# Side-chain replacements in an antibody Fv against a transglycosylase SLT domain-containing protein

Target sequence: MKNVLLVGLLALTSSAIAQDCFEMAGRDYHIEPDLLRAISFRESSWRPDAMNVVSNESYAVGMMQIHSQNFSHLAQYGITPGNLYRDPCMNVYTGAYYLAIAFKRWGYSWRAVGAYNAGFRETEAQERKRQKYAQEIQAIYIGIKKNAPPE

Starting Fv sequence: VH: EVQLVESGGALVQPGRSLRLSCAASGFTFSIHSMHWVRQAPGKGLEWVSGIYQADVKTGYADSVKGRFTISRDNAKNSLYLQVNSLRAEDTALYYCVKFVNYYSDSDDSDYYEAYWGQGTLVTVSS VL: DIVMTQFPLSLPVTPGEPASISCRSSQSVLDKDGNNLLDWYLQKPGQSPQLLIYLASNRASGVPDRFSGSGSGTDFTLKISRVEAEDVGVYYCMQNLGPYTFGQGTRLEIK

The site on this transglycosylase SLT domain-containing protein ran from strands bearing Met51, Val53 and Tyr59, through a loop with Asn56 and Glu57, to helices carrying Gln69, Phe71, Ser72, Pro81, Tyr85 and Arg86. Binder residues are marked VH or VL, and the rest belong to the target. Numbering is sequential along each chain. All structures and changes in binding came from computation, not measurement.

## Mutant 1

When VL Asn96Gln and VL Tyr100His were introduced into the starting design, predicted binding declined sharply. VL Asn96 had hydrogen-bonded to Asn56 through backbone and side chain, while VL Tyr100 lay against Asn56 and hydrogen-bonded to Glu57. The mutant had no reliable placement, perhaps because the altered side-chain lengths misaligned these bonds.

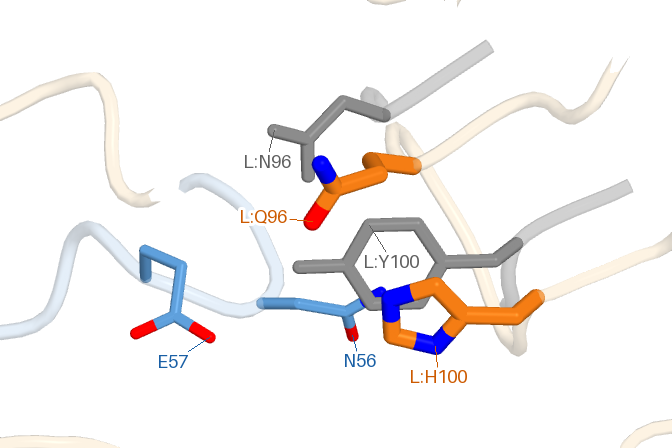
VL Asn96Gln and VL Tyr100His near Asn56 and Glu57, with old side chains gray, new ones orange and target residues blue. These views use one predicted model apiece and draw its polar contacts as dashes; the text counts only contacts that most of the models share.

## Mutant 2

In this binder, VH Ile31Arg, VL Gly98Leu and VL Tyr100Pro greatly reduced predicted binding. VH Ile31 had rested on Ser72 and Pro81, and the VL Gly98 backbone had bonded to Asn56. No dependable complex emerged. Proline removed the aromatic ring and may have distorted CDR-L3, but its effect was not isolated.

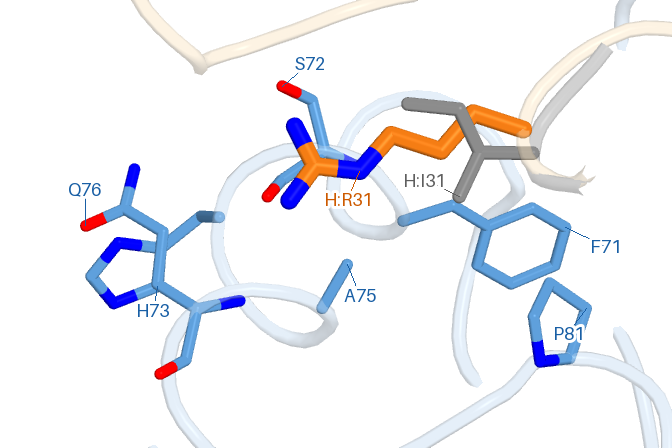
VH Ile31Arg, overlaid on the earlier pose, near Phe71, Ser72 and Pro81.

## Mutant 3

The mutant with VH Asp105Tyr, VL Pro99Val and VL Tyr100Phe was expected to bind far less tightly than the starting design. VH Asp105 had paired backbone to backbone with Gln69, whereas VL Pro99 only grazed Asn56. Phenylalanine lacks the hydroxyl that had reached Glu57, though with the pose uncertain, the cause stayed open.

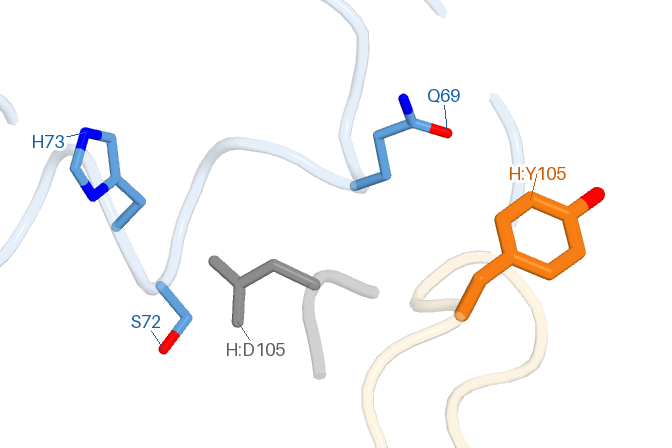
VH Asp105Tyr, overlaid on the earlier pose, near Gln69, Ser72 and His73.

## Mutant 4

With VH Asp55Glu alone, predicted binding fell steeply. The aspartate had formed a salt bridge with Arg86, and the mutant could not be placed reliably. Glutamate keeps the charge, so its extra length may have fitted poorly in this version of CDR-H2.

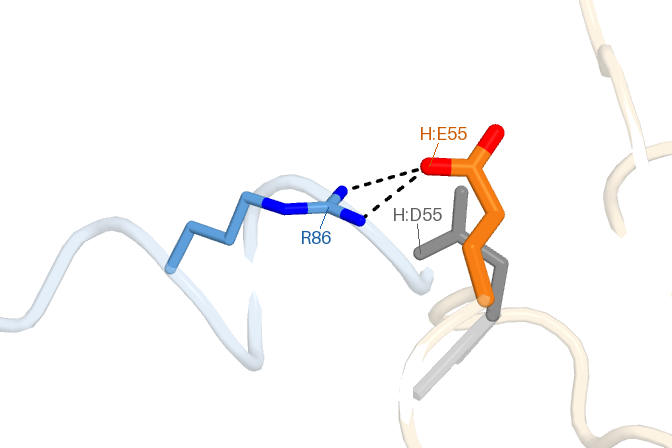
VH Asp55Glu beside Arg86.

## Mutant 5

Together, VH Ile31Ala, VH Ala54Val and VL Asn96Asp boosted predicted binding, and this became the best design so far. VH Ala54 had touched only Tyr85. Valine also reached Met51, Tyr59 and Pro81, and its backbone hydrogen-bonded to Tyr59.

Filling this hydrophobic patch plausibly outweighed the losses, although no replacement was tested alone. VH Ala31 made no lasting contact, VL Asp96 kept just a backbone bond to Asn56, and the Arg86 salt bridge disappeared.

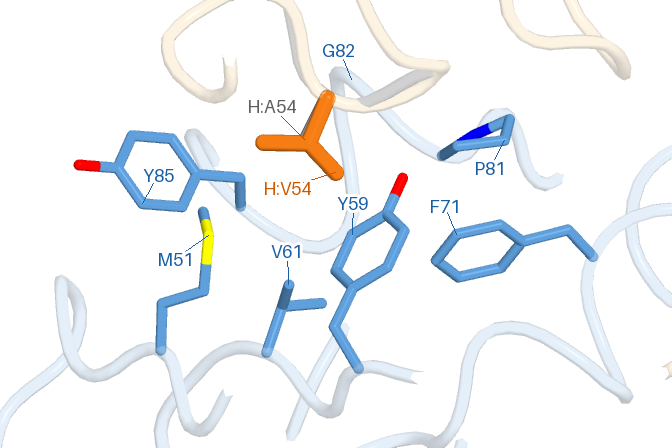
VH Ala54Val among Met51, Tyr59, Pro81 and Tyr85.

## Mutant 6

The mutant carrying VH Val54Tyr and VL Tyr100Phe was predicted to bind much more weakly than the best design so far, and its pose was unresolved. Tyrosine may have been too large for the space valine occupied between Met51, Tyr59, Pro81 and Tyr85. VL Tyr100 had only been resting against Asn56.

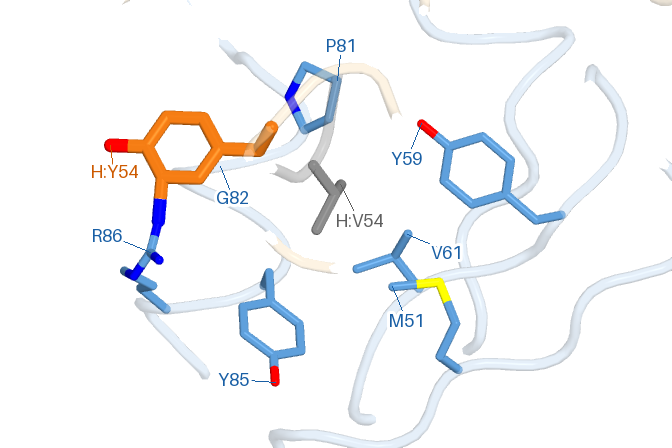
VH Val54Tyr among Met51, Tyr59, Pro81 and Tyr85.

## Mutant 7

When VH Val54Ala, VH Tyr111Asn and VL Lys32Ser were introduced, modelled binding dropped heavily, leaving no trustworthy pose. Each shortened a side chain in contact with the target: VH Val54 at the hydrophobic patch, VH Tyr111 at Ser72, and VL Lys32 at the target's Val54. Lost packing was a likely cause.

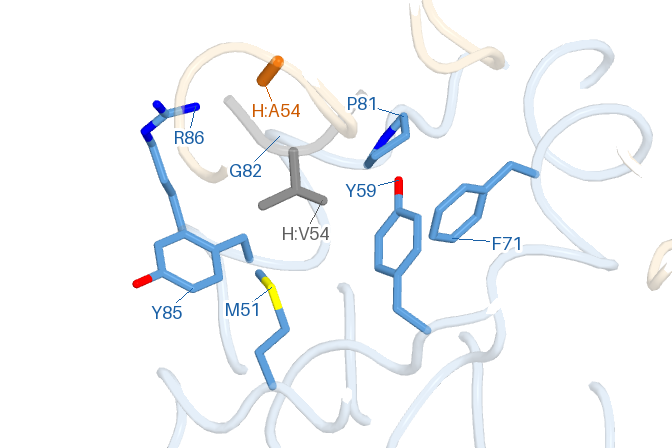
VH Val54Ala near Met51, Tyr59, Pro81 and Tyr85.

## Mutant 8

VH Ser33Arg with VH Val56Ala strongly reduced predicted binding, and no clear pose remained. VH Ser33 had hydrogen-bonded to Glu57, and VH Val56 had leaned on Tyr85. Arginine complements glutamate in charge but may not have fitted, while alanine offered less nonpolar surface.

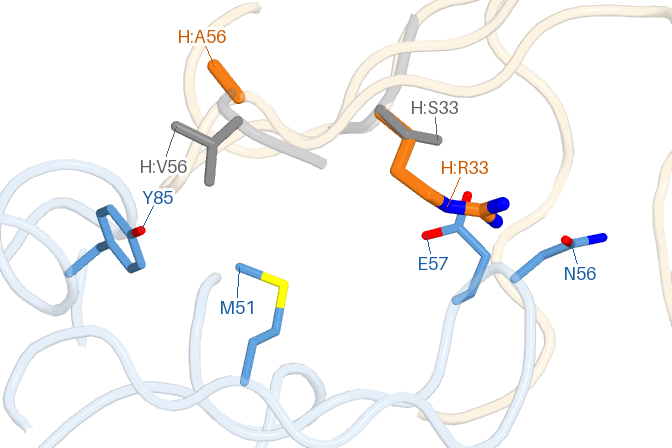
VH Ser33Arg and VH Val56Ala, overlaid on the earlier pose, near Glu57 and Tyr85.

## Mutant 9

The mutant combining VH Val54Ala and VH Tyr112Asn was expected to bind far less tightly, and its placement was uncertain. VH Tyr112 had made no persistent target contact, which pointed toward the loss of valine's packing. The tyrosine might, however, have supported the shape of CDR-H3.

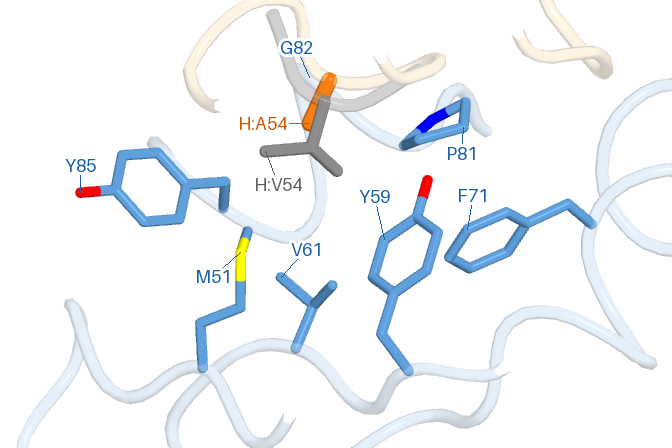
VH Val54Ala near Tyr59, Val61, Pro81 and Tyr85.

## Mutant 10

When VH Ser33Ala, VH Tyr103Phe and VL Asp96Thr were introduced, predicted binding declined severely, without a credible pose. VH Tyr103 had lain against Glu57 and Ser58, and VL Asp96 had bonded to Asn56 through its backbone. Both contacts could survive in principle, but alanine could not reproduce the serine's bond to Glu57.

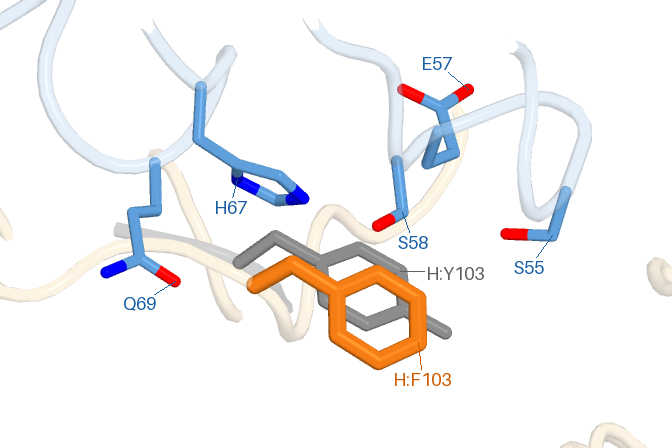
VH Tyr103Phe near Glu57, Ser58 and Gln69.

## Mutant 11

In this binder, VH Ser33Thr and VH Tyr103Asn markedly reduced predicted binding. Threonine retained a hydroxyl for Glu57 but added a methyl group, and asparagine removed the ring that had covered Glu57 and Ser58. With no firm pose, either crowding or lost packing could have been responsible.

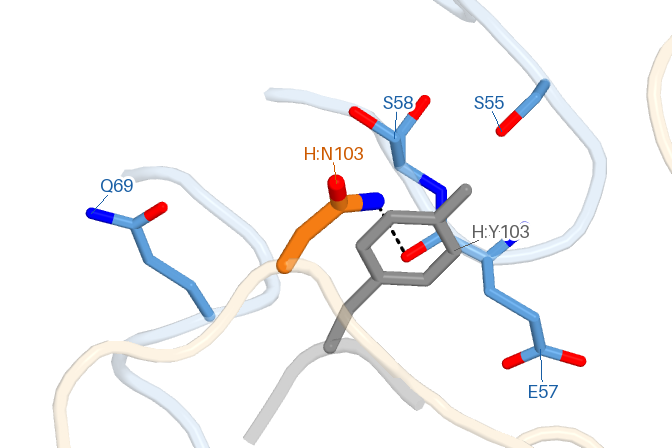
VH Tyr103Asn near Glu57, Ser58 and Gln69.

## Mutant 12

The VL Gly98Lys mutant was expected to bind more tightly and became the best design so far. The glycine's backbone bond to Asn56 was lost, and lysine scarcely reached that residue. However, the VL Pro99 backbone now bonded to Asn56, and VH Asp55 regained its salt bridge with Arg86. The benefit seemed indirect, possibly from a resettled CDR-L3.

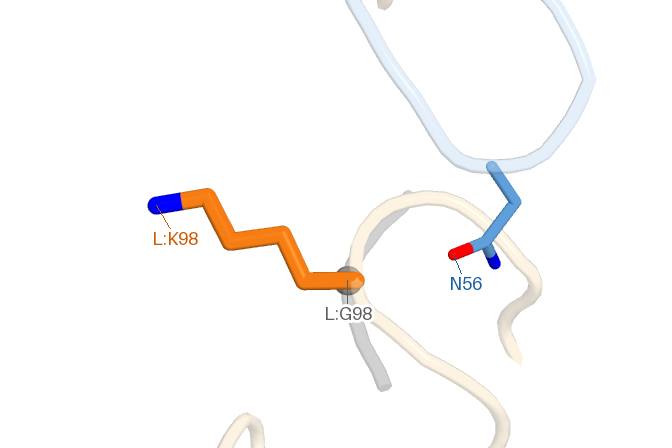
VL Gly98Lys beside Asn56.

## Mutant 13

When VH Gln53Trp, VH Lys57Phe and VL Pro99Asn were introduced, predicted binding fell sharply and the pose became unreliable. VH Gln53 had hydrogen-bonded to Glu57 and Tyr59, VH Lys57 to the Asn56 backbone, and VL Pro99 to Asn56. The rigid aromatic rings probably could not replace flexible side chains that combined packing with polar bonds.

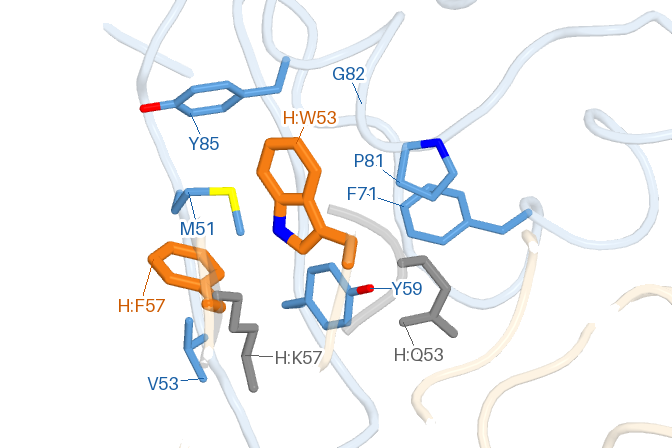
VH Gln53Trp and VH Lys57Phe near Met51, Val53, Tyr59, Phe71 and Pro81.

## Mutant 14

VH Asp55Glu and VH Lys57Arg together boosted predicted binding and were carried forward. Glutamate kept the Arg86 salt bridge. Arginine, like lysine, lay along Met51, Val53 and Tyr59, but its guanidinium group bonded to the backbone of Ser55 as well as Asn56. VL Leu97 gained a backbone bond to Asn56, and VL Tyr100 bonded to Glu57 again.

VH Asp55Glu had fared badly in mutant 4, so its effect apparently depended on the arginine or on the earlier replacements.

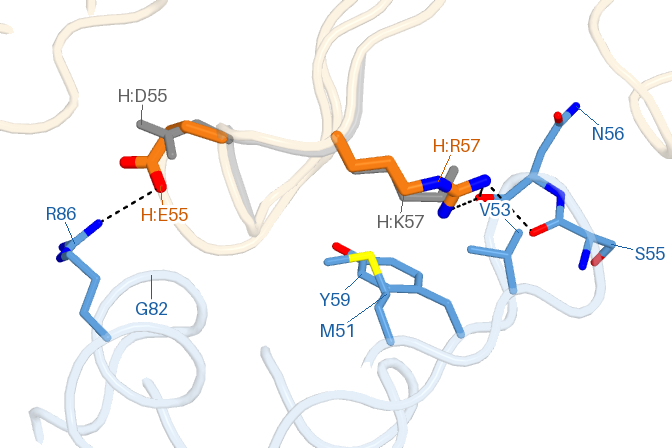
VH Lys57Arg and VH Asp55Glu near Ser55, Asn56, Tyr59 and Arg86.

## Mutant 15

The mutant with VH Arg57Lys, VH Asn101His and VL Tyr100Phe was predicted to bind far less tightly than the best design so far. Lysine kept the packing but lost the bonds to the Ser55 and Asn56 backbone. Histidine bonded to the backbone of Glu57 instead of its side chain, and phenylalanine lost the bond to Glu57. VH Asp105 also left Gln69, and VL Leu97 lost its bond to Asn56. Packing alone seemed insufficient here.

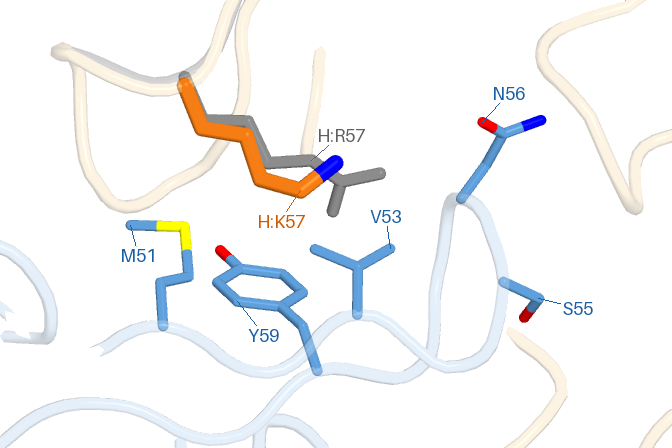
VH Arg57Lys near Val53, Ser55, Asn56 and Tyr59.

## Mutant 16

When VH Ser33His, VH Gln53Val and VH Asp108Tyr were introduced, predicted binding declined steeply, with no convincing pose. The original side chains had hydrogen-bonded to Glu57, Tyr59 and Ser72, respectively. Valine cannot make such a bond, and the two rings may have been too bulky.

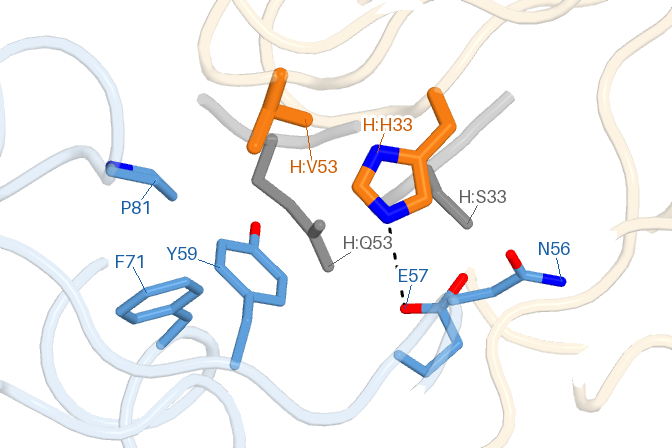
VH Gln53Val and VH Ser33His near Glu57, Tyr59, Phe71 and Pro81.

## Mutant 17

VH Ala31Val with VL Tyr100Trp left predicted binding about the same, and neither was kept. Alanine had touched Ser72, and valine added Phe71 and Pro81. Tryptophan stayed against Asn56 but lost the bond to Glu57, while VH Gln53 gained one. Gains and losses may have cancelled.

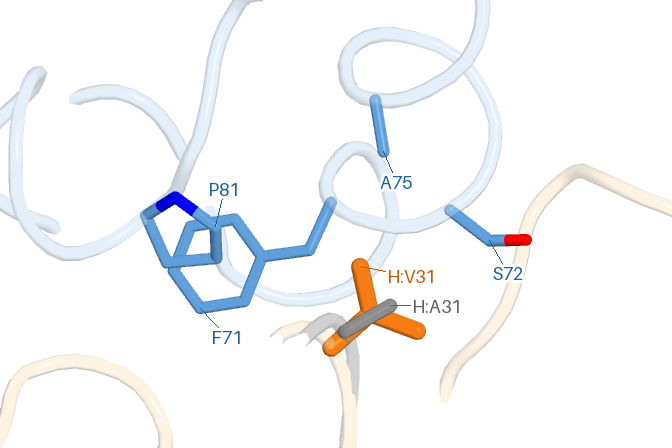
VH Ala31Val near Phe71, Ser72 and Pro81.

## The final design

Mutant 14 was the best overall, carrying VH Ile31Ala, Ala54Val, Asp55Glu and Lys57Arg, with VL Asn96Asp and Gly98Lys. It was predicted to bind far better than the starting design, though confidence in its interface was only moderate.

Final sequence: VH: EVQLVESGGALVQPGRSLRLSCAASGFTFSAHSMHWVRQAPGKGLEWVSGIYQVEVRTGYADSVKGRFTISRDNAKNSLYLQVNSLRAEDTALYYCVKFVNYYSDSDDSDYYEAYWGQGTLVTVSS VL: DIVMTQFPLSLPVTPGEPASISCRSSQSVLDKDGNNLLDWYLQKPGQSPQLLIYLASNRASGVPDRFSGSGSGTDFTLKISRVEAEDVGVYYCMQDLKPYTFGQGTRLEIK

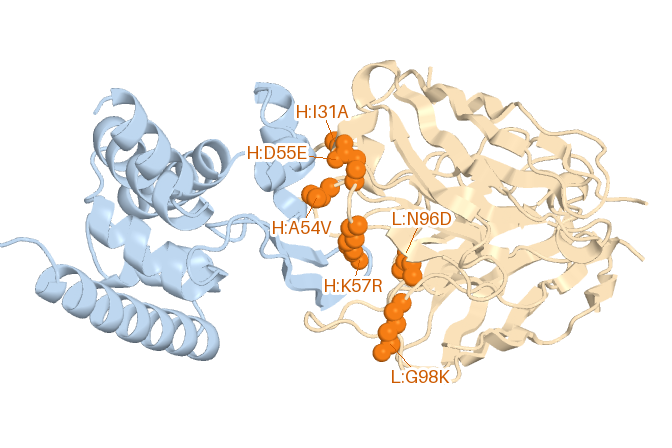
The final complex, with the target pale blue, the binder pale orange and side chains that differ from the start as orange spheres.

## What the predictions favored

At the hydrophobic patch of Met51, Tyr59, Val61, Pro81 and Tyr85, the predictions favored a compact, branched side chain, valine, at VH 54. Beside it they favored arginine at VH 57, lying along the target's strands and bonding to the Ser55 and Asn56 backbone. An acid at VH 55 paired with Arg86, though the suitable length depended on context.

The Asn56–Glu57 loop was best served by hydrogen bonds from the CDR-L3 backbone and from small polar residues at VH Ser33 and VH Asn101, with tyrosines at VH 103 and VL 100 packed against it. Lysine was preferred to glycine at VL 98, apparently indirectly. VH Gln53 bonded to Tyr59, while VH Asp105, Asp108 and Tyr111 held Gln69 and Ser72.

The predictions argued against shrinking or greatly enlarging VH Val54, replacing VH Ser33 or Gln53, and putting histidine, proline or phenylalanine at VL 100, where tryptophan appeared tolerable. These replacements were only tried alongside others, so each warning remained an inference.